Target sequence, the putative bacterial HTH-type transcriptional regulator YbaQ: MTIKRDDIDKRKVDFSDVRSGRRLPPVHPGEILRDEFLTPMGISVYELANAIKVPRSRTNDIVLGRRAITTDTAMRLGRYFGVSPEFWINLQARYDLDVADRTVRRRIEQEVAPRAA

Starting nanobody sequence: EVQLVESGGGLVQPGGSLRLSCAASGRTRGLLMMAWYRQAPGKGRELVAGIEFGGITNYADSVKGRFTISRDNAKNTLYLQMNSLRPEDTAVYYCVASKSPEALINPDKESAYPYWGQGTLVTVSS

This is the structural model for those sequences.
Amino acid sequence: MTIKRDDIDKRKVDFSDVRSGRRLPPVHPGEILRDEFLTPMGISVYELANAIKVPRSRTNDIVLGRRAITTDTAMRLGRYFGVSPEFWINLQARYDLDVADRTVRRRIEQEVAPRAA
Amino acid sequence: EVQLVESGGGLVQPGGSLRLSCAASGRTRGLLMMAWYRQAPGKGRELVAGIEFGGITNYADSVKGRFTISRDNAKNTLYLQMNSLRPEDTAVYYCVASKSPEALINPDKESAYPYWGQGTLVTVSS
């Protein structure tokens, strides 16, 4: 509901068109994997897929922000990069909640009442 | 380039509270770790608390239960709520940040943080 405008607003939050302090689009775990791990380390998607034994197409979809990181993949990435699997799991959970906050939160609040205390 | 500006320091009596803030600006997307370091007079810099982008926190033993770190990723702002302050907490407090996985692996490694604020002084005295 409110989030239909957020898709347009997300595109408008790039730095050329948005004042400081405006809300940036949700950070997909794939963006972090690509920009903060793979690119600085010079690791291709093909190399990563082979190293973590995940199909190349699935790995590519994660890097492009089209596919969620599952627990299995989080464990494989954690082992490969030396970070906790929880880092990847929490990144995915935060992304999912950020997206939901912008898309479905108002509907959920209209449909579900808080339990009386 | 990331710029960090701290605020909220000051003079407070033992047992009091302060809330530090750190505003991040510039190329802030992808800050994997934000943290507070402090440097007491005549001592080295030490990690006080850190928080990952996803929300995992860590604390120095000396501040556990008294300090709470938080971050607002939408506002690019880091906070440190300091309760039950002691004279030993007197220090310059630095906001620090990193885009490197090294800060996730070794959060208490000072060299893992390329971005540092100018610091804000906290004095705990009668």
């Amino acid at each position: 509901m409110t989030i239909k405008r957020d898709d347009i607003d997300k595109r408008k939050v790039d730095f050329s068109d948005v004042r400081s302090g405006r809300r940036l689009p949700p950070v997909h775990p794939g963006e972090i994997l690509r920009d903060e791990f793979l690119t600085p380390m010079g690791i291709s998607v093909y190399e990563l897929a082979n190293a973590i034994k995940v199909p190349r197409s699935r790995t590519n979809d994660i890097v492009l922000g089209r596919r969620a990181i599952t627990t299995d993949t989080a464990m494989r990435l954690g082992r490969y990069f030396g970070v906790s699997p929880e880092f990847w799991i929490n990144l995915q959970a935060r992304y999912d909640l950020d997206v939901a906050d912008r898309t479905v939160r108002r509907r959920i609040e209209q449909e579900v009442a808080p339990r009386a205390a | 380039e990331v710029q960090l500006v701290e605020s909220g320091g000051g003079l407070v009596q033992p047992g009091g509270s302060l809330r530090l803030s750190c505003a991040a600006s510039g190329r802030t997307r992808g800050l994997l770790m934000m943290a507070w370091y402090r440097q007491a007079p005549g001592k080295g810099r030490e990690l006080v608390a850190g928080i990952e982008f996803g929300g995992i926190t860590n604390y120095a033993d000396s501040v556990k239960g008294r300090f709470t770190i938080s971050r607002d990723n939408a506002k690019n702002t880091l906070y440190l709520q300091m309760n039950s302050l002691r004279p030993e907490d007197t220090a310059v407090y630095y906001c620090v940040a990193s885009k490197s996985p090294e800060a996730l692996i070794n959060p208490d490694k000072e060299s893992a943080y390329p971005y540092w604020g100018q610091g804000t002084l906290v004095t705990v005295s009668s």

The site on YbaQ was a largely helical hydrophobic patch formed by Ile32, Phe37, Phe87 and Leu91. It was bordered by acidic Glu31 and Glu36 and by loops carrying Pro25, Pro26, Val27 and Val83. All three CDRs of the nanobody contacted it. Residues are numbered sequentially along each chain, not by an antibody scheme. All structures and binding outcomes here were computed, not measured.

## Mutant 1: R29K, G54L

In CDR1, Arg29 formed a salt bridge with target Glu31 and hydrogen-bonded to the backbone of Pro25 and Pro26. In CDR2, Gly54 grazed target Asn90, Leu91 and Arg94. Predicted affinity decreased sharply, and no reliable pose emerged. Lysine may have reproduced arginine's hydrogen bonds poorly, or leucine may have lacked room at position 54.

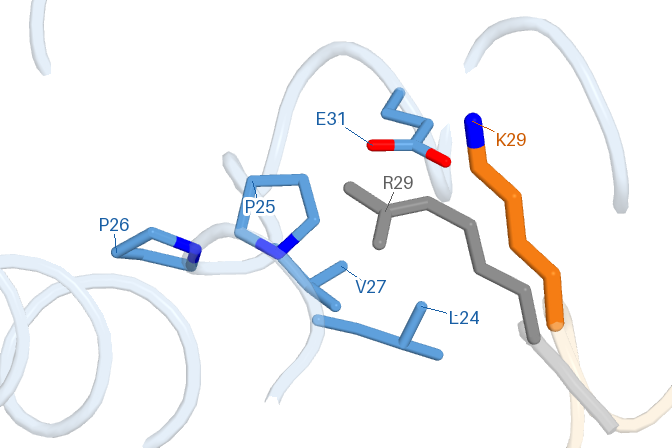
R29K near target Pro25, Pro26 and Glu31, with the old side chain gray, the new one orange and target residues blue. In every panel, a dashed line is a polar contact in that particular model; a bond that most other predictions lack is treated as absent in the text.

## Mutant 2: E52D, K99S

Glu52 in CDR2 made marginal contact with target Phe87, as did Lys99 in CDR3 with target Glu36. Predicted affinity increased, and this became the parent sequence. In a shifted pose, binder Asp52 and Ile56 packed against target Phe87, and binder Phe53 reached target Ile32. Ser99 remained peripheral. The shorter side chains perhaps let CDR2 settle closer, though neither mutation can be credited alone.

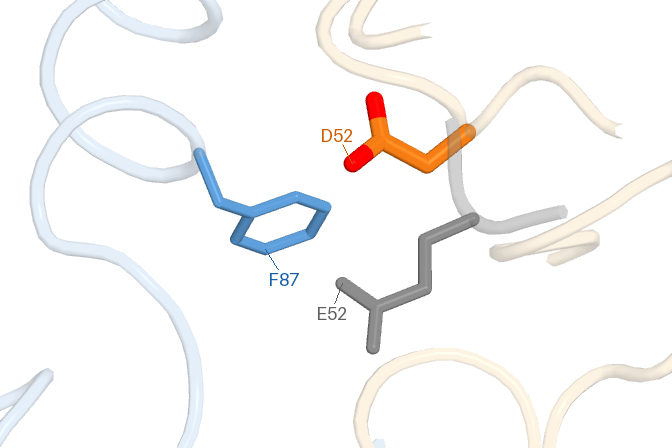
E52D beside target Phe87.

## Mutant 3: L32R, F53R

Binder Leu32 rested on target Ile32, Glu36 and Phe37. Binder Phe53 covered target Val27, Ile32 and Leu91, with its backbone hydrogen-bonded to Arg94. The two arginines brought a large decrease in predicted affinity. The complex could not be modelled confidently, probably because burying charge against this hydrophobic patch is costly.

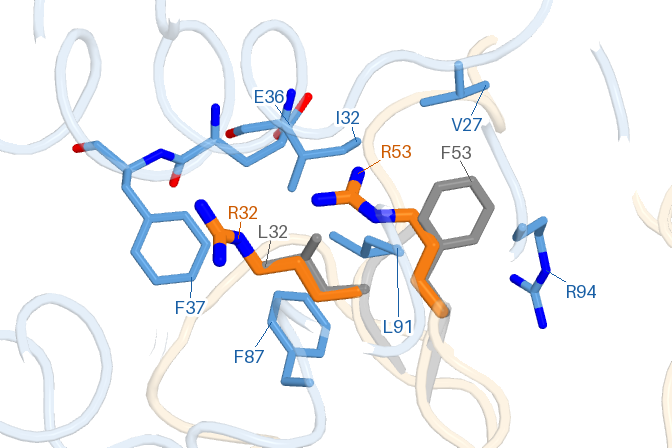
L32R and F53R among target Ile32, Phe37, Phe87 and Leu91.

## Mutant 4: F53G, G55K

This pair removed the Phe53 ring from target Val27, Ile32 and Leu91, and replaced binder Gly55, which brushed target Arg94. Predicted affinity decreased steeply, leaving no dependable pose. Glycine would leave the hydrophobic surface uncovered, and lysine would bring positive charge near an arginine, so either could have contributed.

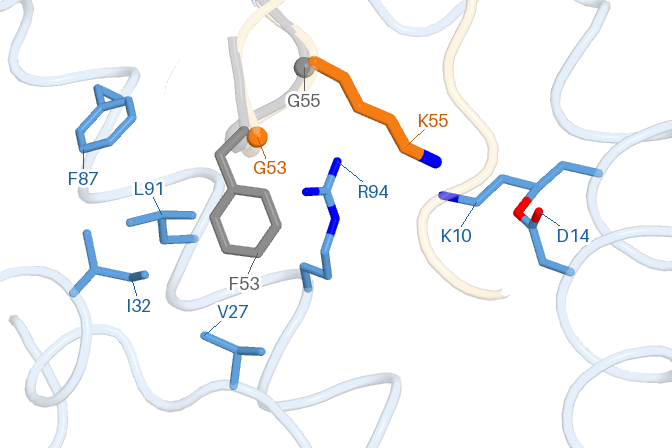
F53G and G55K with target Val27, Ile32, Leu91 and Arg94.

## Mutant 5: R29A, F53M, Y59F

Binder Arg29 engaged target Pro25, Val27 and Glu31, while binder Phe53 lay on target Val27, Ile32 and Leu91. Tyr59 in CDR2 had no consistent contact. Together the mutations increased predicted affinity, and all three were carried forward. Met53 packed against target Ile32 and Leu91, while Ala29 and Phe59 made no lasting contact. Flexible methionine may have fitted better than the ring, but the contacts alone did not explain the gain.

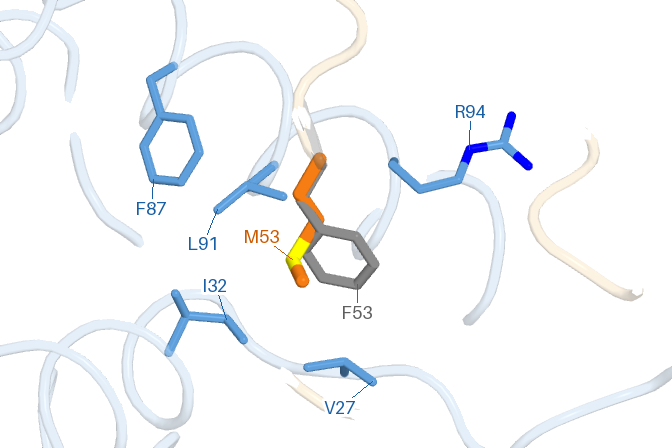
F53M with target Val27, Ile32, Phe87 and Leu91.

## Mutant 6: G30H, L104W

Gly30 in CDR1 skimmed target Glu36, and Leu104 in CDR3 sat on target Val83 and Phe87. A large decrease in predicted affinity followed. His30 hydrogen-bonded to target Glu31 and Glu36, and Trp104 kept the leucine's partners, but the pose moved. Despite some gains elsewhere, binder Leu32 left target Glu36 and Phe37, and binder Asp52 left target Phe87. The new contacts apparently did not compensate for the disturbed packing.

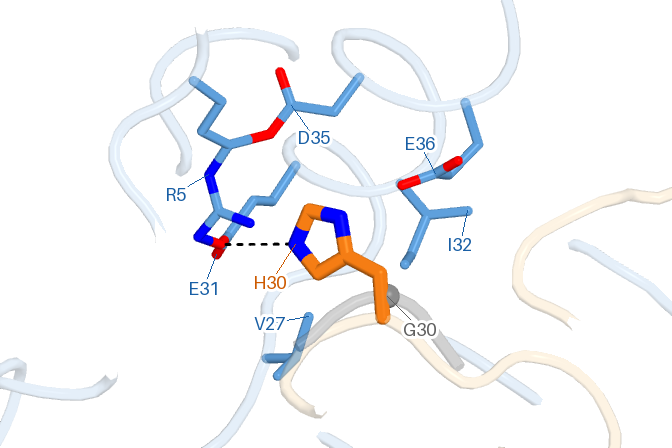
G30H beside target Glu31, Ile32, Asp35 and Glu36.

## Mutant 7: G54I, S99P

In the parent sequence, the Gly54 backbone hydrogen-bonded to target Asn90, and binder Ser99 lightly touched target Glu36. Predicted affinity decreased greatly, with no convincing placement of the nanobody. Both mutations restrict the backbone and could have distorted their loops, and isoleucine may also have crowded the target helix.

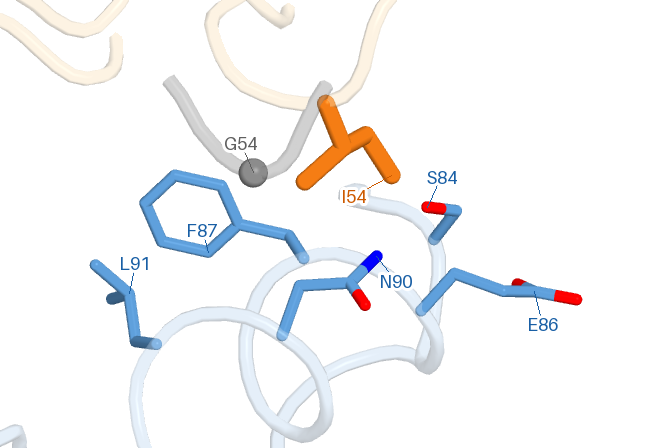
G54I near target Glu86, Phe87, Asn90 and Leu91.

## Mutant 8: L32F, G54Q

Binder Leu32 lay against target Glu36 and Phe37, and binder Gly54 made its backbone bond to target Asn90. Replacing both decreased predicted affinity severely. No trustworthy pose was found, which suggested too little room for added bulk at one or both positions.

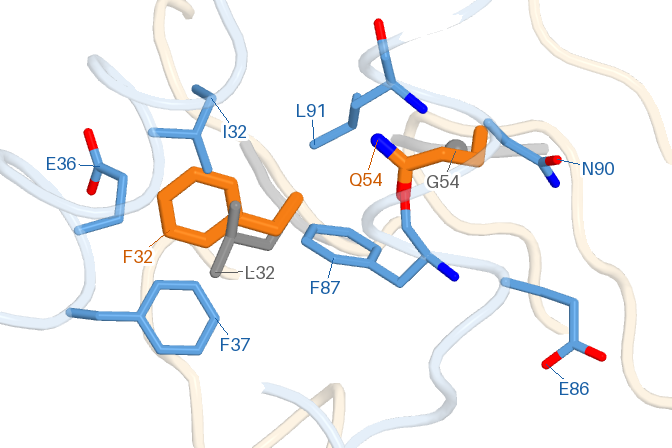
L32F and G54Q with target Glu36, Phe37, Phe87 and Asn90.

## Mutant 9: A29R, M53L

Binder Ala29 had no stable partner, while Met53 contacted target Ile32 and Leu91. The result was an increase in predicted affinity, and both mutations entered the parent sequence. Arg29 again bridged to target Glu31, bonded to the Pro25 and Pro26 backbone and leaned on Val27. Leu53 kept the methionine's partners. The restored polar contacts plausibly helped, and leucine may have offered similar packing with less flexibility to lose.

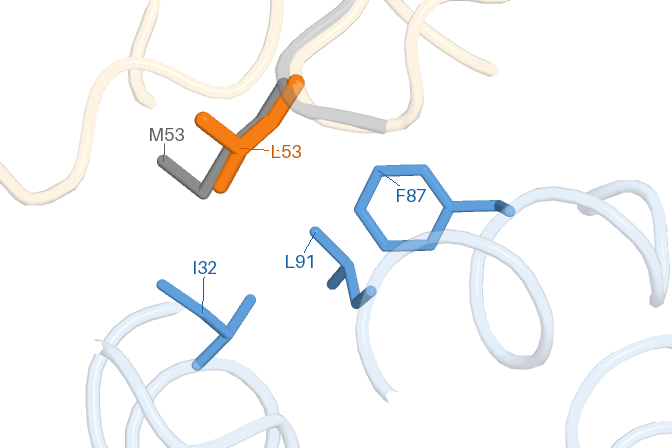
M53L among target Ile32, Phe87 and Leu91.

## Mutant 10: G30S, M33N, K109S

Binder Gly30 just reached target Glu36, whereas binder Met33 and Lys109 had no regular contact with YbaQ. Predicted affinity decreased, so the parent sequence stood. Ser30 packed against target Glu36 and the pose shifted. The contacts gave no clear cause, though losing Met33 might have altered the support beneath CDR1.

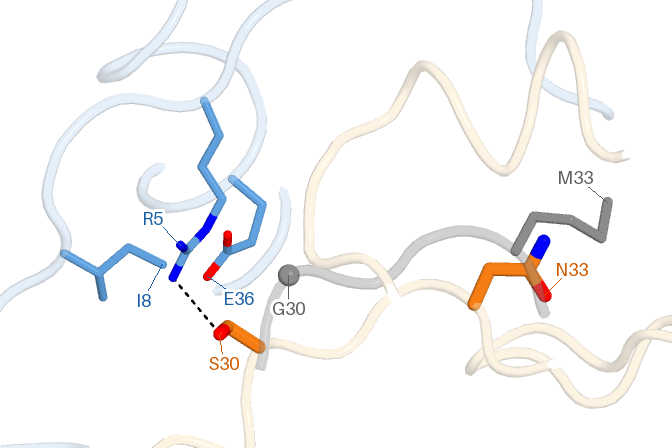
G30S and M33N with target Arg5, Ile8 and Glu36.

## Mutant 11: G30F, L32R

Both mutations fell in CDR1, where Gly30 bordered target Glu36 and Leu32 pressed on target Glu36 and Phe37. They caused a steep decrease in predicted affinity and left the pose uncertain. Despite the acidic residues nearby, arginine was probably a poor substitute against an aromatic ring, and phenylalanine may have crowded the rim.

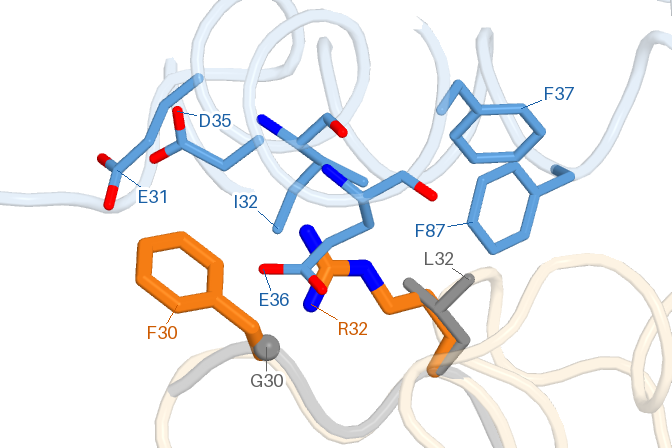
G30F and L32R near target Glu31, Ile32, Glu36 and Phe37.

## Mutant 12: L53N, S99Y, I105V

Binder Leu53 covered target Ile32 and Leu91. In CDR3, Ser99 grazed target Glu36, and Ile105 grazed target Phe81, Gly82 and Val83. Predicted affinity decreased sharply, and no well-defined complex resulted. Polar asparagine on a hydrophobic surface was a likely cause, although the CDR3 mutations could have shared the blame.

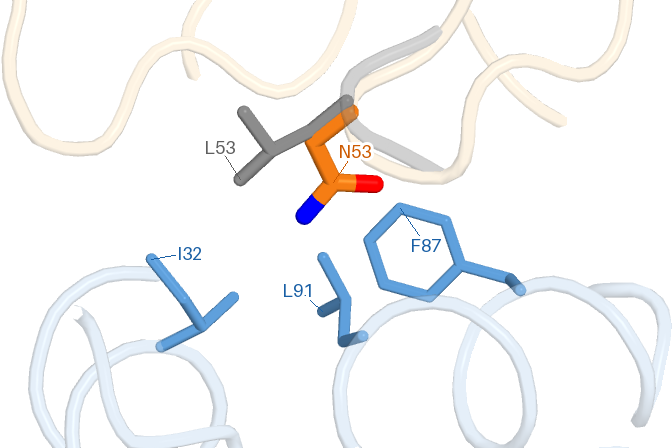
L53N with target Ile32, Phe87 and Leu91.

## Mutant 13: D52M, S99K, P101I

Binder Asp52 met target Phe87, Ser99 lay at the edge of target Glu36, and Pro101 nestled against target Phe37 and Met41. The decrease in predicted affinity was large, with no reliable pose. Because the starting nanobody had accommodated Lys99, a longer side chain at 52 or loss of the loop-shaping proline seemed the likelier cause.

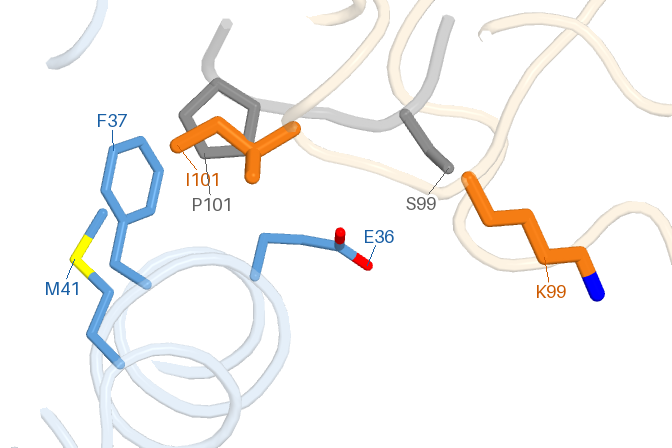
P101I and S99K beside target Glu36, Phe37 and Met41.

## Mutant 14: G30R, L104G

Binder Gly30 had only glancing contact with target Glu36, while Leu104 in CDR3 rested on target Val83 and Phe87. This combination greatly decreased predicted affinity, and the nanobody could not be placed with confidence. Removing the leucine presumably cost CDR3 a hydrophobic anchor, and arginine may have been too large for position 30.

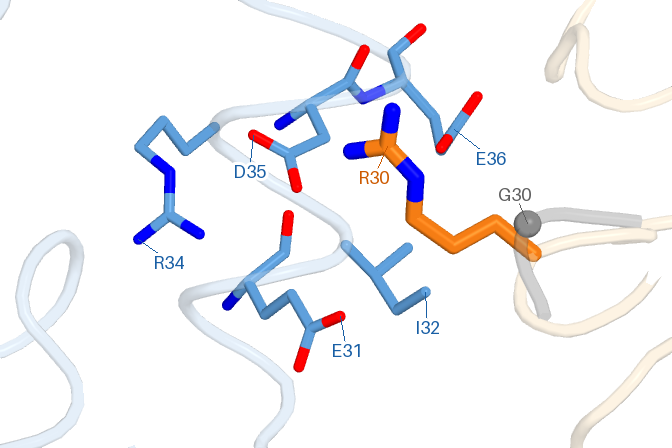
G30R near target Glu31, Asp35 and Glu36.

## Mutant 15: L32M, L53Y

Binder Leu32 contacted target Glu36 and Phe37, and binder Leu53 contacted target Ile32 and Leu91. Predicted affinity decreased by a wide margin. In the altered pose, Met32 lost target Phe37, and Tyr53 lost target Ile32 while keeping Leu91 and gaining a backbone bond to Arg94. Binder Leu104 picked up target Phe37, but binder Arg29 lost target Pro25 and Val27. Side-chain shape seemed to matter here as well as hydrophobicity.

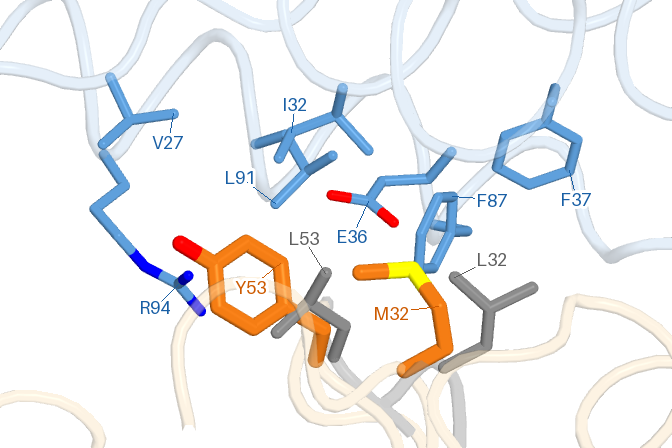
L32M and L53Y among target Ile32, Glu36, Phe37, Leu91 and Arg94.

## The final design and what YbaQ wants

Mutant 9 was the best overall. It differed from the start by E52D, F53L, Y59F and K99S, and had a confidently modelled interface and far higher predicted affinity.

Final nanobody sequence: EVQLVESGGGLVQPGGSLRLSCAASGRTRGLLMMAWYRQAPGKGRELVAGIDLGGITNFADSVKGRFTISRDNAKNTLYLQMNSLRPEDTAVYYCVASSSPEALINPDKESAYPYWGQGTLVTVSS

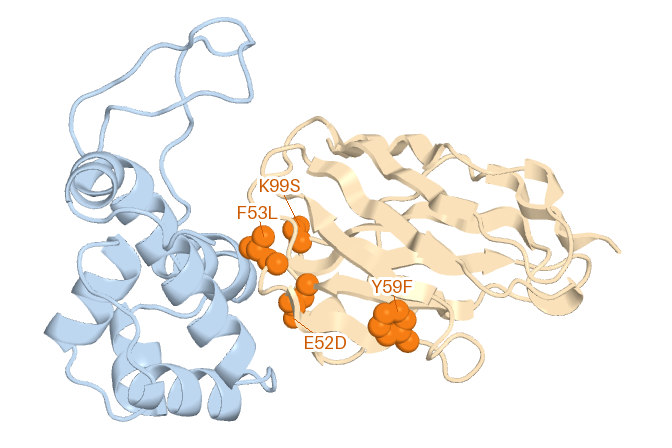
The final complex, with the target pale blue, the binder pale orange and side chains that differ from the start as orange spheres.

The predictions favored moderately sized hydrophobic side chains at the center. Binder Leu32 and Pro101 met target Phe37, Leu53 covered target Ile32 and Leu91, and Ile56 and Leu104 shared target Phe87. Position 53 also accepted methionine or phenylalanine. Around this core, the best model placed a short Asp52 against target Phe87 and bonded the Gly54 backbone to target Asn90. Binder Arg29 tied into target Glu31 and the nearby loop backbone, although one improved mutant did without it.

The predictions disfavored mutants with arginine at binder position 32 or 53, other replacements for Leu32, a polar residue or glycine at 53, any tested side chain in place of Gly30 or Gly54, or loss of Pro101 or Leu104. Every mutant combined several mutations, so these preferences for individual positions remain inferences.